The site on this target, the ferredoxin subunit of a non-heme iron oxygenase from Alphaproteobacteria, mixes leucines, an isoleucine and aromatic rings with glutamines, histidines and charged residues. A binder has to cover the oily surfaces while making up for the water it strips from the polar ones.

The target sequence is: MWVKVLDSSELADGEMAGAQVGELAFALFRVDGAVFATSNICTHQYALMTDGYFDGALIECPLHQALFDVKTGAVIEGPTDKALTCFPAEEREDGIYVRLD

The starting binder, a nanobody of 124 residues, is: EVQLVESGGGLVRAGGSLRLSCAASLRTSTLTIYDFGWFRQDPGKEREFVAAINWDDGDTSYPDSVKGRFTISKDNARNAVYLQMNNLKPEDTAVYYCAVVVEDPDTGLLLLYWGQGTQVTVSS

Structure prediction before any mutation:
């Protein structure tokens, strides 16, 4: 099931944006024109990843500076060892979509 | 489904104290609480992180703006968190929201639920 989470204009290249659909919080990233989506909830401690710092490839949690790869969700640097959940993301003519399930 | 019930807001003079409470109700409880926290927001402004507590180990986090004045605590038996706010300042005036992160053990997904908000007003 695909759901629209953002308009394309809400996500500039090299930037991130948050979106929430029901109880799922998403972080959306644009890297070299392509869109990627992860959970917006830091796996170490309750924080939204989009409140942190994005360098164009890695997202840093605002509380304890856990680093994650935005394409894979992989932990680059702790304190957590739990990866961010990733969602398939697709840009269409009318917006940015993520696949649930 | 998770429901959050917040209470404890109100009007207080600068230098005073308030204690906020938030309890989570987990109706179909395969979900487990992962974290609890508090945010606050003035109208027309971005939400500001206030406090969080890890549900398992009790580790707490605060921004510099409230550190030393606010204390988050938990009661695991009641699925509740509390925010003790001391030495309140006019700039602490905001709607305070509790939020809970739960984990779906079947999928591993983290789910975020928000409370309705409670107004805190600090008069000078």
């Amino acid at each position: 099931m695909w759901v629209k989470v953002l308009d394309s204009s809400e996500l500039a290249d090299g930037e991130m944006a948050g979106a929430q659909v029901g109880e799922l919080a998403f972080a959306l990233f644009r890297v070299d024109g392509a869109v990627f989506a992860t959970s917006n909830i830091c796996t170490h401690q309750y924080a939204l990843m989009t409140d942190g710092y994005f360098d164009g490839a890695l997202i840093e949690c605002p509380l304890h500076q856990a680093l994650f790869d935005v394409k894979t969700g992989a932990v680059i640097e702790g304190p957590t060892d739990k990866a961010l959940t990733c969602f398939p993301a697709e840009e269409r003519e009318d917006g940015i979509y993520v696949r649930l399930d | 489904e998770v429901q959050l019930v917040e209470s404890g807001g109100g009007l207080v003079r600068a230098g005073g104290s308030l204690r906020l409470s938030c309890a989570a109700s987990l109706r179909t409880s395969t979900l487990t609480i992962y974290d609890f926290g508090w945010f606050r927001q003035d109208p027309g402004k971005e939400r500001e992180f206030v406090a969080a507590i890890n549900w398992d180990d009790g580790d707490t986090s605060y921004p510099d703006s409230v550190k030393g004045r606010f204390t988050i605590s938990k009661d695991n038996a009641r699925n509740a968190v509390y925010l003790q706010m001391n030495n309140l300042k006019p700039e602490d005036t905001a709607v305070y929201y509790c939020a809970v992160v739960v984990e779906d053990p079947d999928t591993g997904l983290l789910l975020l639920y928000w409370g309705q908000g409670t107004q805190v007003t600090v008069s000078s």

Residues are numbered sequentially along each chain, not by an antibody numbering scheme. All structures and outcomes are computed rather than measured, with each change judged by how a predictive model scores the interface. Every round mutates the incumbent, the best design so far, and is compared with it.

## Round 1: positions 37 and 112

The binder changes from G to W at position 37 in CDR1 and from L to N at position 112 in CDR3. G37 only grazes target Y46. L112 rests against that ring, and its backbone hydrogen bonds to target Q20 and E23.

The variant is inferior by the score, and the model cannot place it reliably. Tryptophan may not fit where glycine sits, or asparagine may be too polar to replace leucine against the ring.

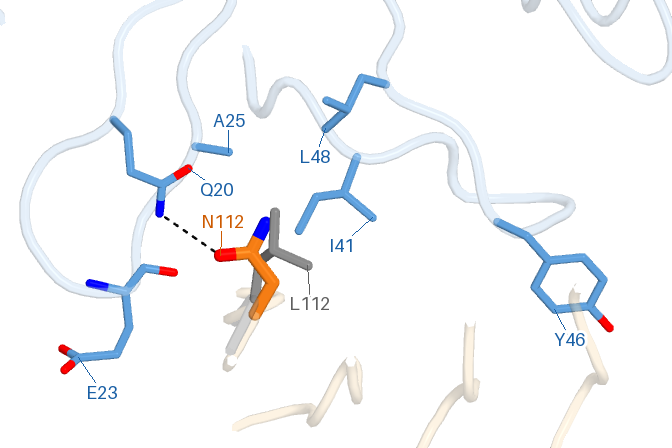
L to N at binder position 112 near target Q20, E23 and Y46, with the old side chain gray, the new one orange and target residues blue. Throughout, dashed lines are the polar contacts of just the one model drawn; the text follows the consensus of the predictions, so the two can differ.

## Round 2: positions 37, 108 and 110

The mutations are G to R at position 37 and, in CDR3, G to K at position 108 and L to I at position 110. The glycines lie at the fringes of target Y46 and K82, respectively, while L110 contacts target I41.

Again the result is inferior, with no dependable binding geometry. Crowding at position 37 could explain both rounds so far, though a new lysine near target K82 might also be repelled.

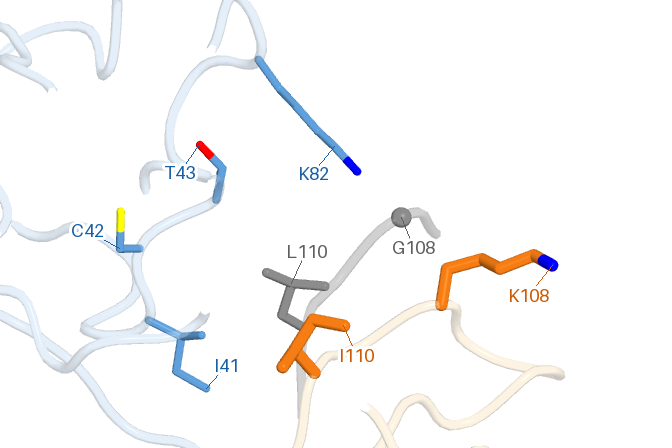
L to I at position 110 and G to K at position 108, with target I41 and K82.

## Round 3: position 34

CDR1 takes a single mutation, Y to R at position 34. The tyrosine lies against target T43 and hydrogen bonds to its backbone.

The score is essentially level, so the starting design stays. Arginine bonds to the backbone of target C42 and T43, while binder D35 loses its packing on target Q45 and binder A99 leaves target Y46. The gain and losses may cancel.

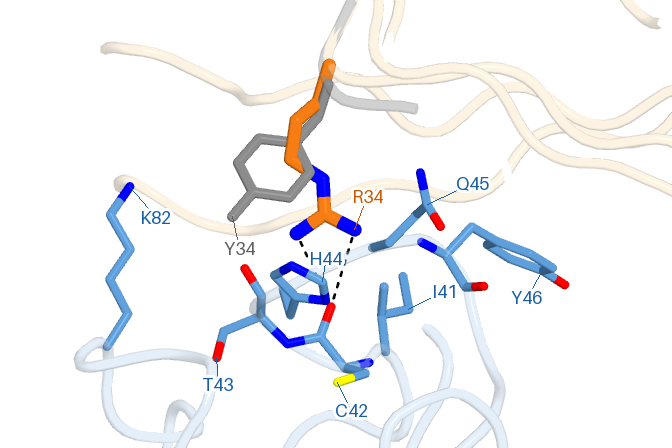
Y to R at position 34, beside target C42, T43 and H44.

## Round 4: positions 102 and 113

CDR3 changes from V to A at position 102 and from Y to N at position 113. V102 has no persistent partner on the target, and Y113 leans on target E23.

This pair is superior by the score and becomes the incumbent. N113 keeps the contact with E23 and adds a hydrogen bond, a natural pairing for an amide and an acidic residue. Binder Y34 gains a bond to the backbone of target H44, and binder L109 slips off target T85. The E23 bond is a plausible cause, but A102, still without a steady contact, could help by altering the loop.

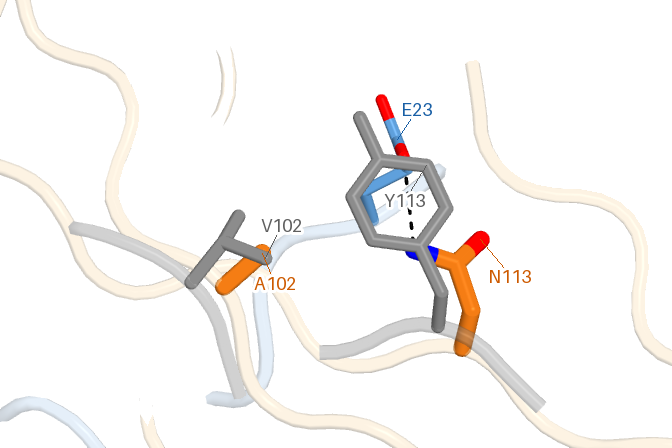
Y to N at position 113 and V to A at position 102, with target E23.

## Round 5: positions 54 and 112

Here the binder goes from N to D at position 54 in CDR2 and from L to G at position 112. N54 just reaches target Q45. L112 covers target A25 and Y46 and makes its backbone bonds to Q20 and E23.

By the score this variant is far inferior, and no reliable complex emerges. Glycine removes the hydrophobic side chain and may loosen the bonded backbone, although the new charge near Q45 could share the blame.

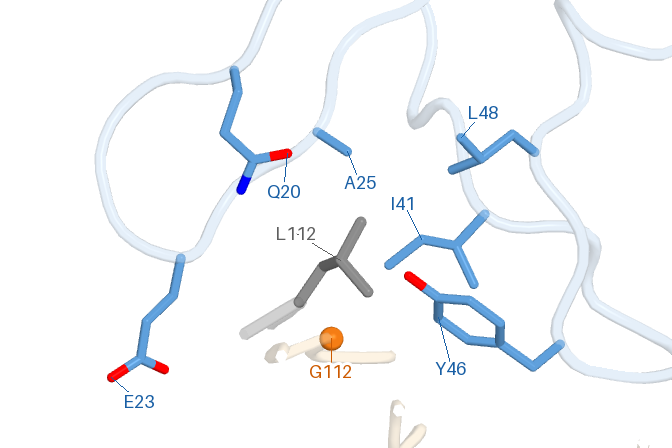
L to G at position 112, among target Q20, E23, A25 and Y46.

## Round 6: positions 35, 60 and 61

The mutations are D to P at position 35 in CDR1 and, in CDR2, T to H at position 60 and S to I at position 61. D35 sits against target Q45 and Y46 and bonds to the Y46 backbone. T60 skims Q45, and S61 hydrogen bonds to target Q45 and H64.

The score is comparable, and the incumbent stands. P35 and H60 make no lasting contact, while I61 meets target L63. Binder Y34 gives up its backbone bonds and joins binder F36 against Y46, and framework F39 moves from Y46 to target L48. Hydrophobic packing seems to compensate for the lost hydrogen bonds.

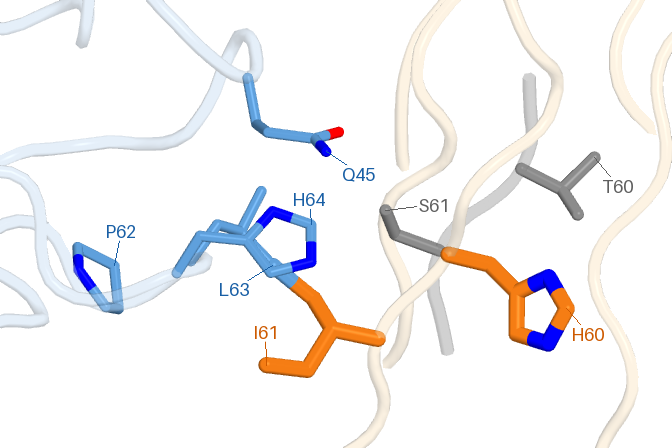
S to I at position 61 and T to H at position 60, near target Q45, L63 and H64.

## Round 7: position 53

CDR2 changes from I to L at position 53, where isoleucine has only a glancing contact with target Q45.

The two designs are about even by the score, and the mutation is not kept. Leucine is just as peripheral, which probably explains the tie. Binder Y34 loses its bond to target H44 without evident cost.

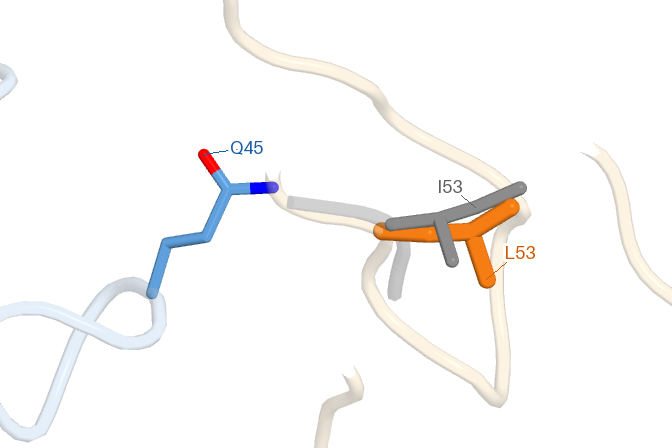
I to L at position 53, next to target Q45.

## Round 8: positions 34, 36 and 109

This round combines Y to R at position 34, F to M at position 36 and L to Y at position 109. Y34 bonds to the backbone of target T43 and H44, and F36 has no regular contact. L109, in CDR3, rests on target L24 and F87.

The combination is superior by the score, and all three mutations carry forward. R34 bonds to the backbone of target C42, and M36 remains uninvolved. Y109 spans target L24, T85 and F87 and bonds to the backbone of target D101. Because R34 alone was neutral earlier, the broader reach of the tyrosine ring is a tempting explanation, but it is not tested separately.

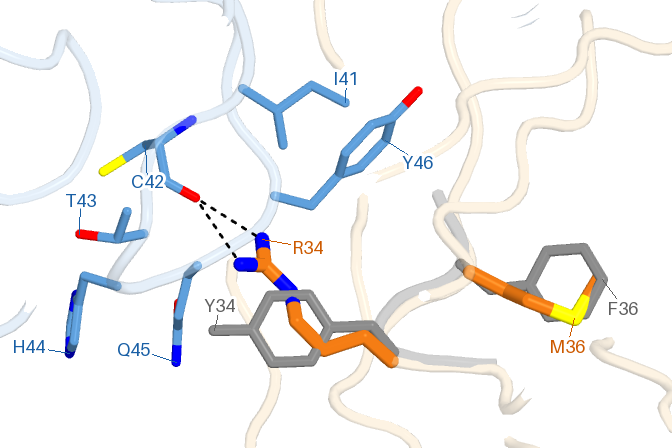
Y to R at position 34 and F to M at position 36, with target C42, T43, H44 and Y46.

## Round 9: position 35

The sole mutation is D to A at position 35. In this incumbent the aspartate packs against target Y46 but no longer bonds to its backbone.

Alanine proves superior by the score and is retained. It still contacts Y46, and binder R34 leaves target C42 to join it. Binder F39 moves from Y46 to target L48, and binder N54 replaces S61 in bonding to target Q45. A methyl group likely suits the ring better than a carboxylate that is partly shielded from water and has no bond to the target.

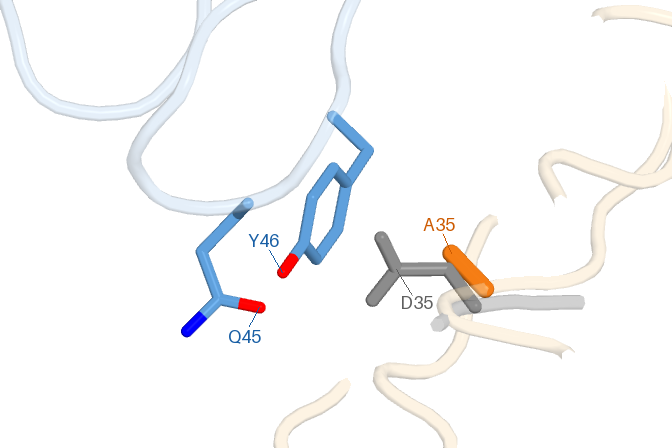
D to A at position 35, beside target Q45 and Y46.

## Round 10: positions 57, 59 and 101

CDR2 changes from D to T at position 57 and from D to H at position 59, and CDR3 from V to Y at position 101. Both aspartates brush target Q45, with D59 also near target H64. Binder V101 contacts target I41 and Y46.

The variant is inferior by the score and is dropped. T57 and H59 make little or no contact. Y101 keeps both partners and adds a bond to the Y46 backbone, and binder L111 reaches target L24. However, binder N54 stops packing against Q45 and framework W114 loses a bond to target Q20. The larger ring may disturb its neighbours, though the aspartates could also matter.

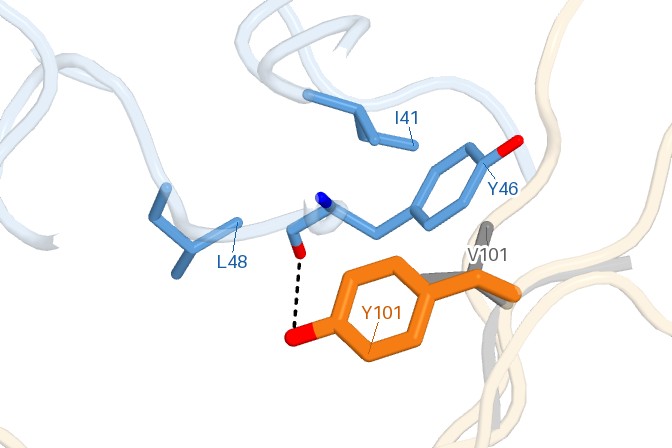
V to Y at position 101, with target I41, Y46 and L48.

## Round 11: position 35

The binder changes from A to T at position 35, where alanine lies against target Y46.

Threonine is inferior by the score. It also meets Y46, but binder W114 comes away from target L48. With aspartate also behind alanine, this spot appears to prefer a small, nonpolar side chain.

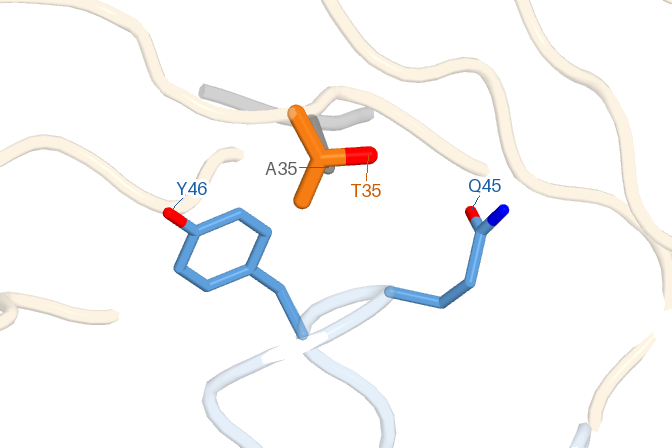
A to T at position 35, near target Q45 and Y46.

## Round 12: positions 32, 34 and 54

The mutations are T to R at position 32 in CDR1, R to Q at position 34 and N to Q at position 54. T32 has no stable contact, R34 lies along target Y46, and N54 both touches and hydrogen bonds to target Q45.

The score marks this variant as inferior. R32 finds no partner, Q34 adds a bond to Y46, and Q54 touches Q45 without bonding to it. Binder D59 and S61 both form bonds to Q45. Hydrogen bonds increase overall, so the contacts do not explain the decline.

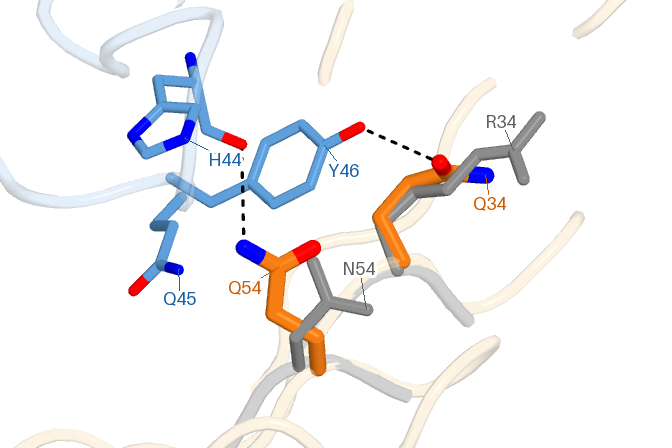
N to Q at position 54 and R to Q at position 34, with target Q45 and Y46.

## Round 13: positions 34, 109 and 111

The binder goes from R to Y at position 34, Y to V at position 109 and L to Y at position 111. R34 contacts target Y46, Y109 covers target L24, T85 and F87, and L111 touches target E23.

The result is far inferior by the score. The binder shifts on the target, with Y34 now against T43 and K82 and Y111 against E23 and L24. V109 hardly reaches L24 and T85. Binder E103 forms a salt bridge with K82, but binder L110 leaves Y46 and N54 loses its bond to Q45. Valine is probably too short for its patch, though any of the three mutations could drive the shift.

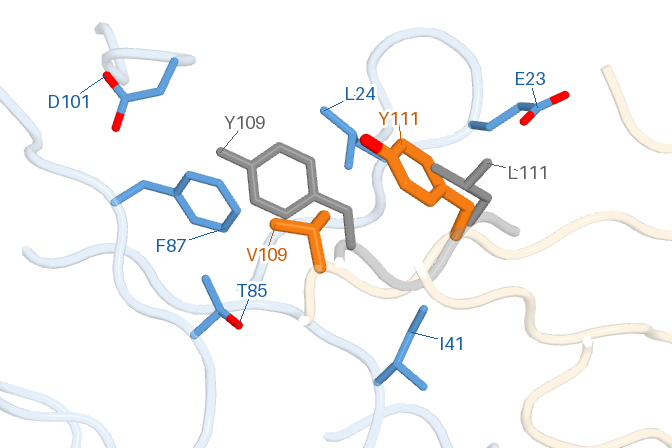
Y to V at position 109 and L to Y at position 111, with target E23, L24, T85 and F87.

## Round 14: position 34

CDR1 changes from R to P at position 34, replacing a side chain that rests on target Y46.

Proline is inferior by the score. It still touches Y46, so the contacts offer no clear explanation. It may constrain the loop, or arginine's long, charged side chain may suit the ring better.

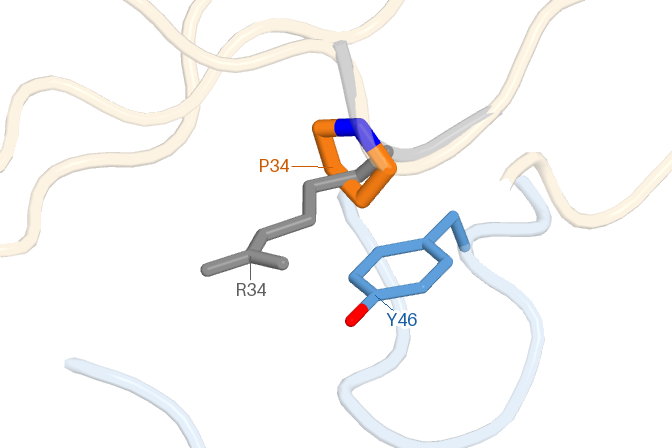
R to P at position 34, against target Y46.

## Round 15: positions 34 and 109

The mutations are R to I at position 34 and Y to M at position 109. Arginine contacts target Y46, and tyrosine spans target L24, T85 and F87.

By the score, the pair is far inferior. I34 stays on Y46, while M109 keeps L24 and F87 but misses T85. At target Q45, binder D59 gains a bond and N54 loses its packing. Both large declines from this incumbent remove R34 and Y109 together, so their contributions cannot be separated.

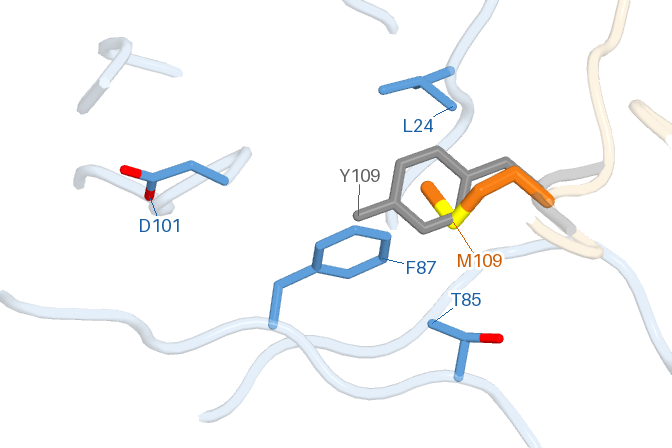
Y to M at position 109, with target L24, T85 and F87.

## Round 16: positions 110 and 113

CDR3 changes from L to P at position 110 and from N to L at position 113. L110 bridges target I41 and Y46, and N113 hydrogen bonds to target E23.

This variant is inferior by the score, leaving the incumbent in place. P110 reaches only I41, and L113 touches E23 without a bond. Binder W114 loses both target Q20 and L48. These losses apparently outweigh a restored bond from binder Y109 to target D101 and a contact between binder L111 and target L24.

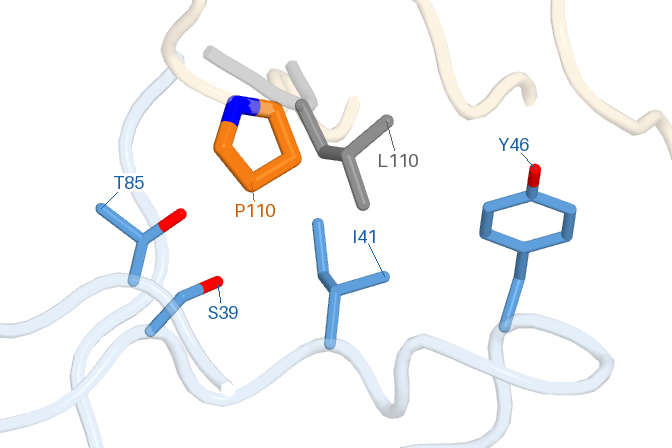
L to P at position 110, near target I41 and Y46.

## What the target wants

The best design comes from round 9 and is far superior to the start by the score, although its predicted interface is only moderately confident. It carries R34, A35, M36, A102, Y109 and N113.

Its sequence is: EVQLVESGGGLVRAGGSLRLSCAASLRTSTLTIRAMGWFRQDPGKEREFVAAINWDDGDTSYPDSVKGRFTISKDNARNAVYLQMNNLKPEDTAVYYCAVVAEDPDTGYLLLNWGQGTQVTVSS

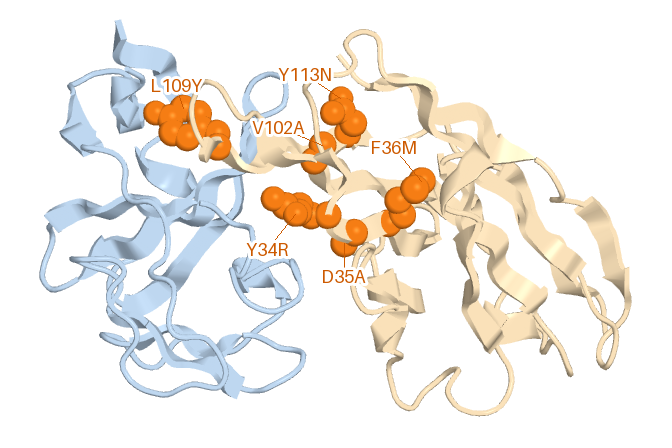
The final complex, with the target pale blue, the binder pale orange and side chains that differ from the start as orange spheres.

The predictions favor surrounding target Y46 with binder R34, A35, V101 and L110, the last two also covering target I41. The clearest evidence, from single mutations, is for alanine over aspartate or threonine at position 35 and arginine over proline at position 34.

Mutations made in groups suggest a broad aromatic side chain at position 109 for target L24, T85 and F87. They also point to short amides at position 113 for target E23 and position 54 for target Q45. Binder L112 appears worth keeping, with its backbone bonds to target Q20 and E23. Framework F39 and W114 cover target L48, and F49 covers target L63, though none is mutated here.

The predictions argue against large residues at position 37, glycine or asparagine at 112, valine or methionine at 109 and proline at 110, each seen only alongside other mutations. Extra hydrogen bonds or a salt bridge do not by themselves ensure a better score, and appear less valuable than a close fit around Y46 and the neighbouring hydrophobic patches.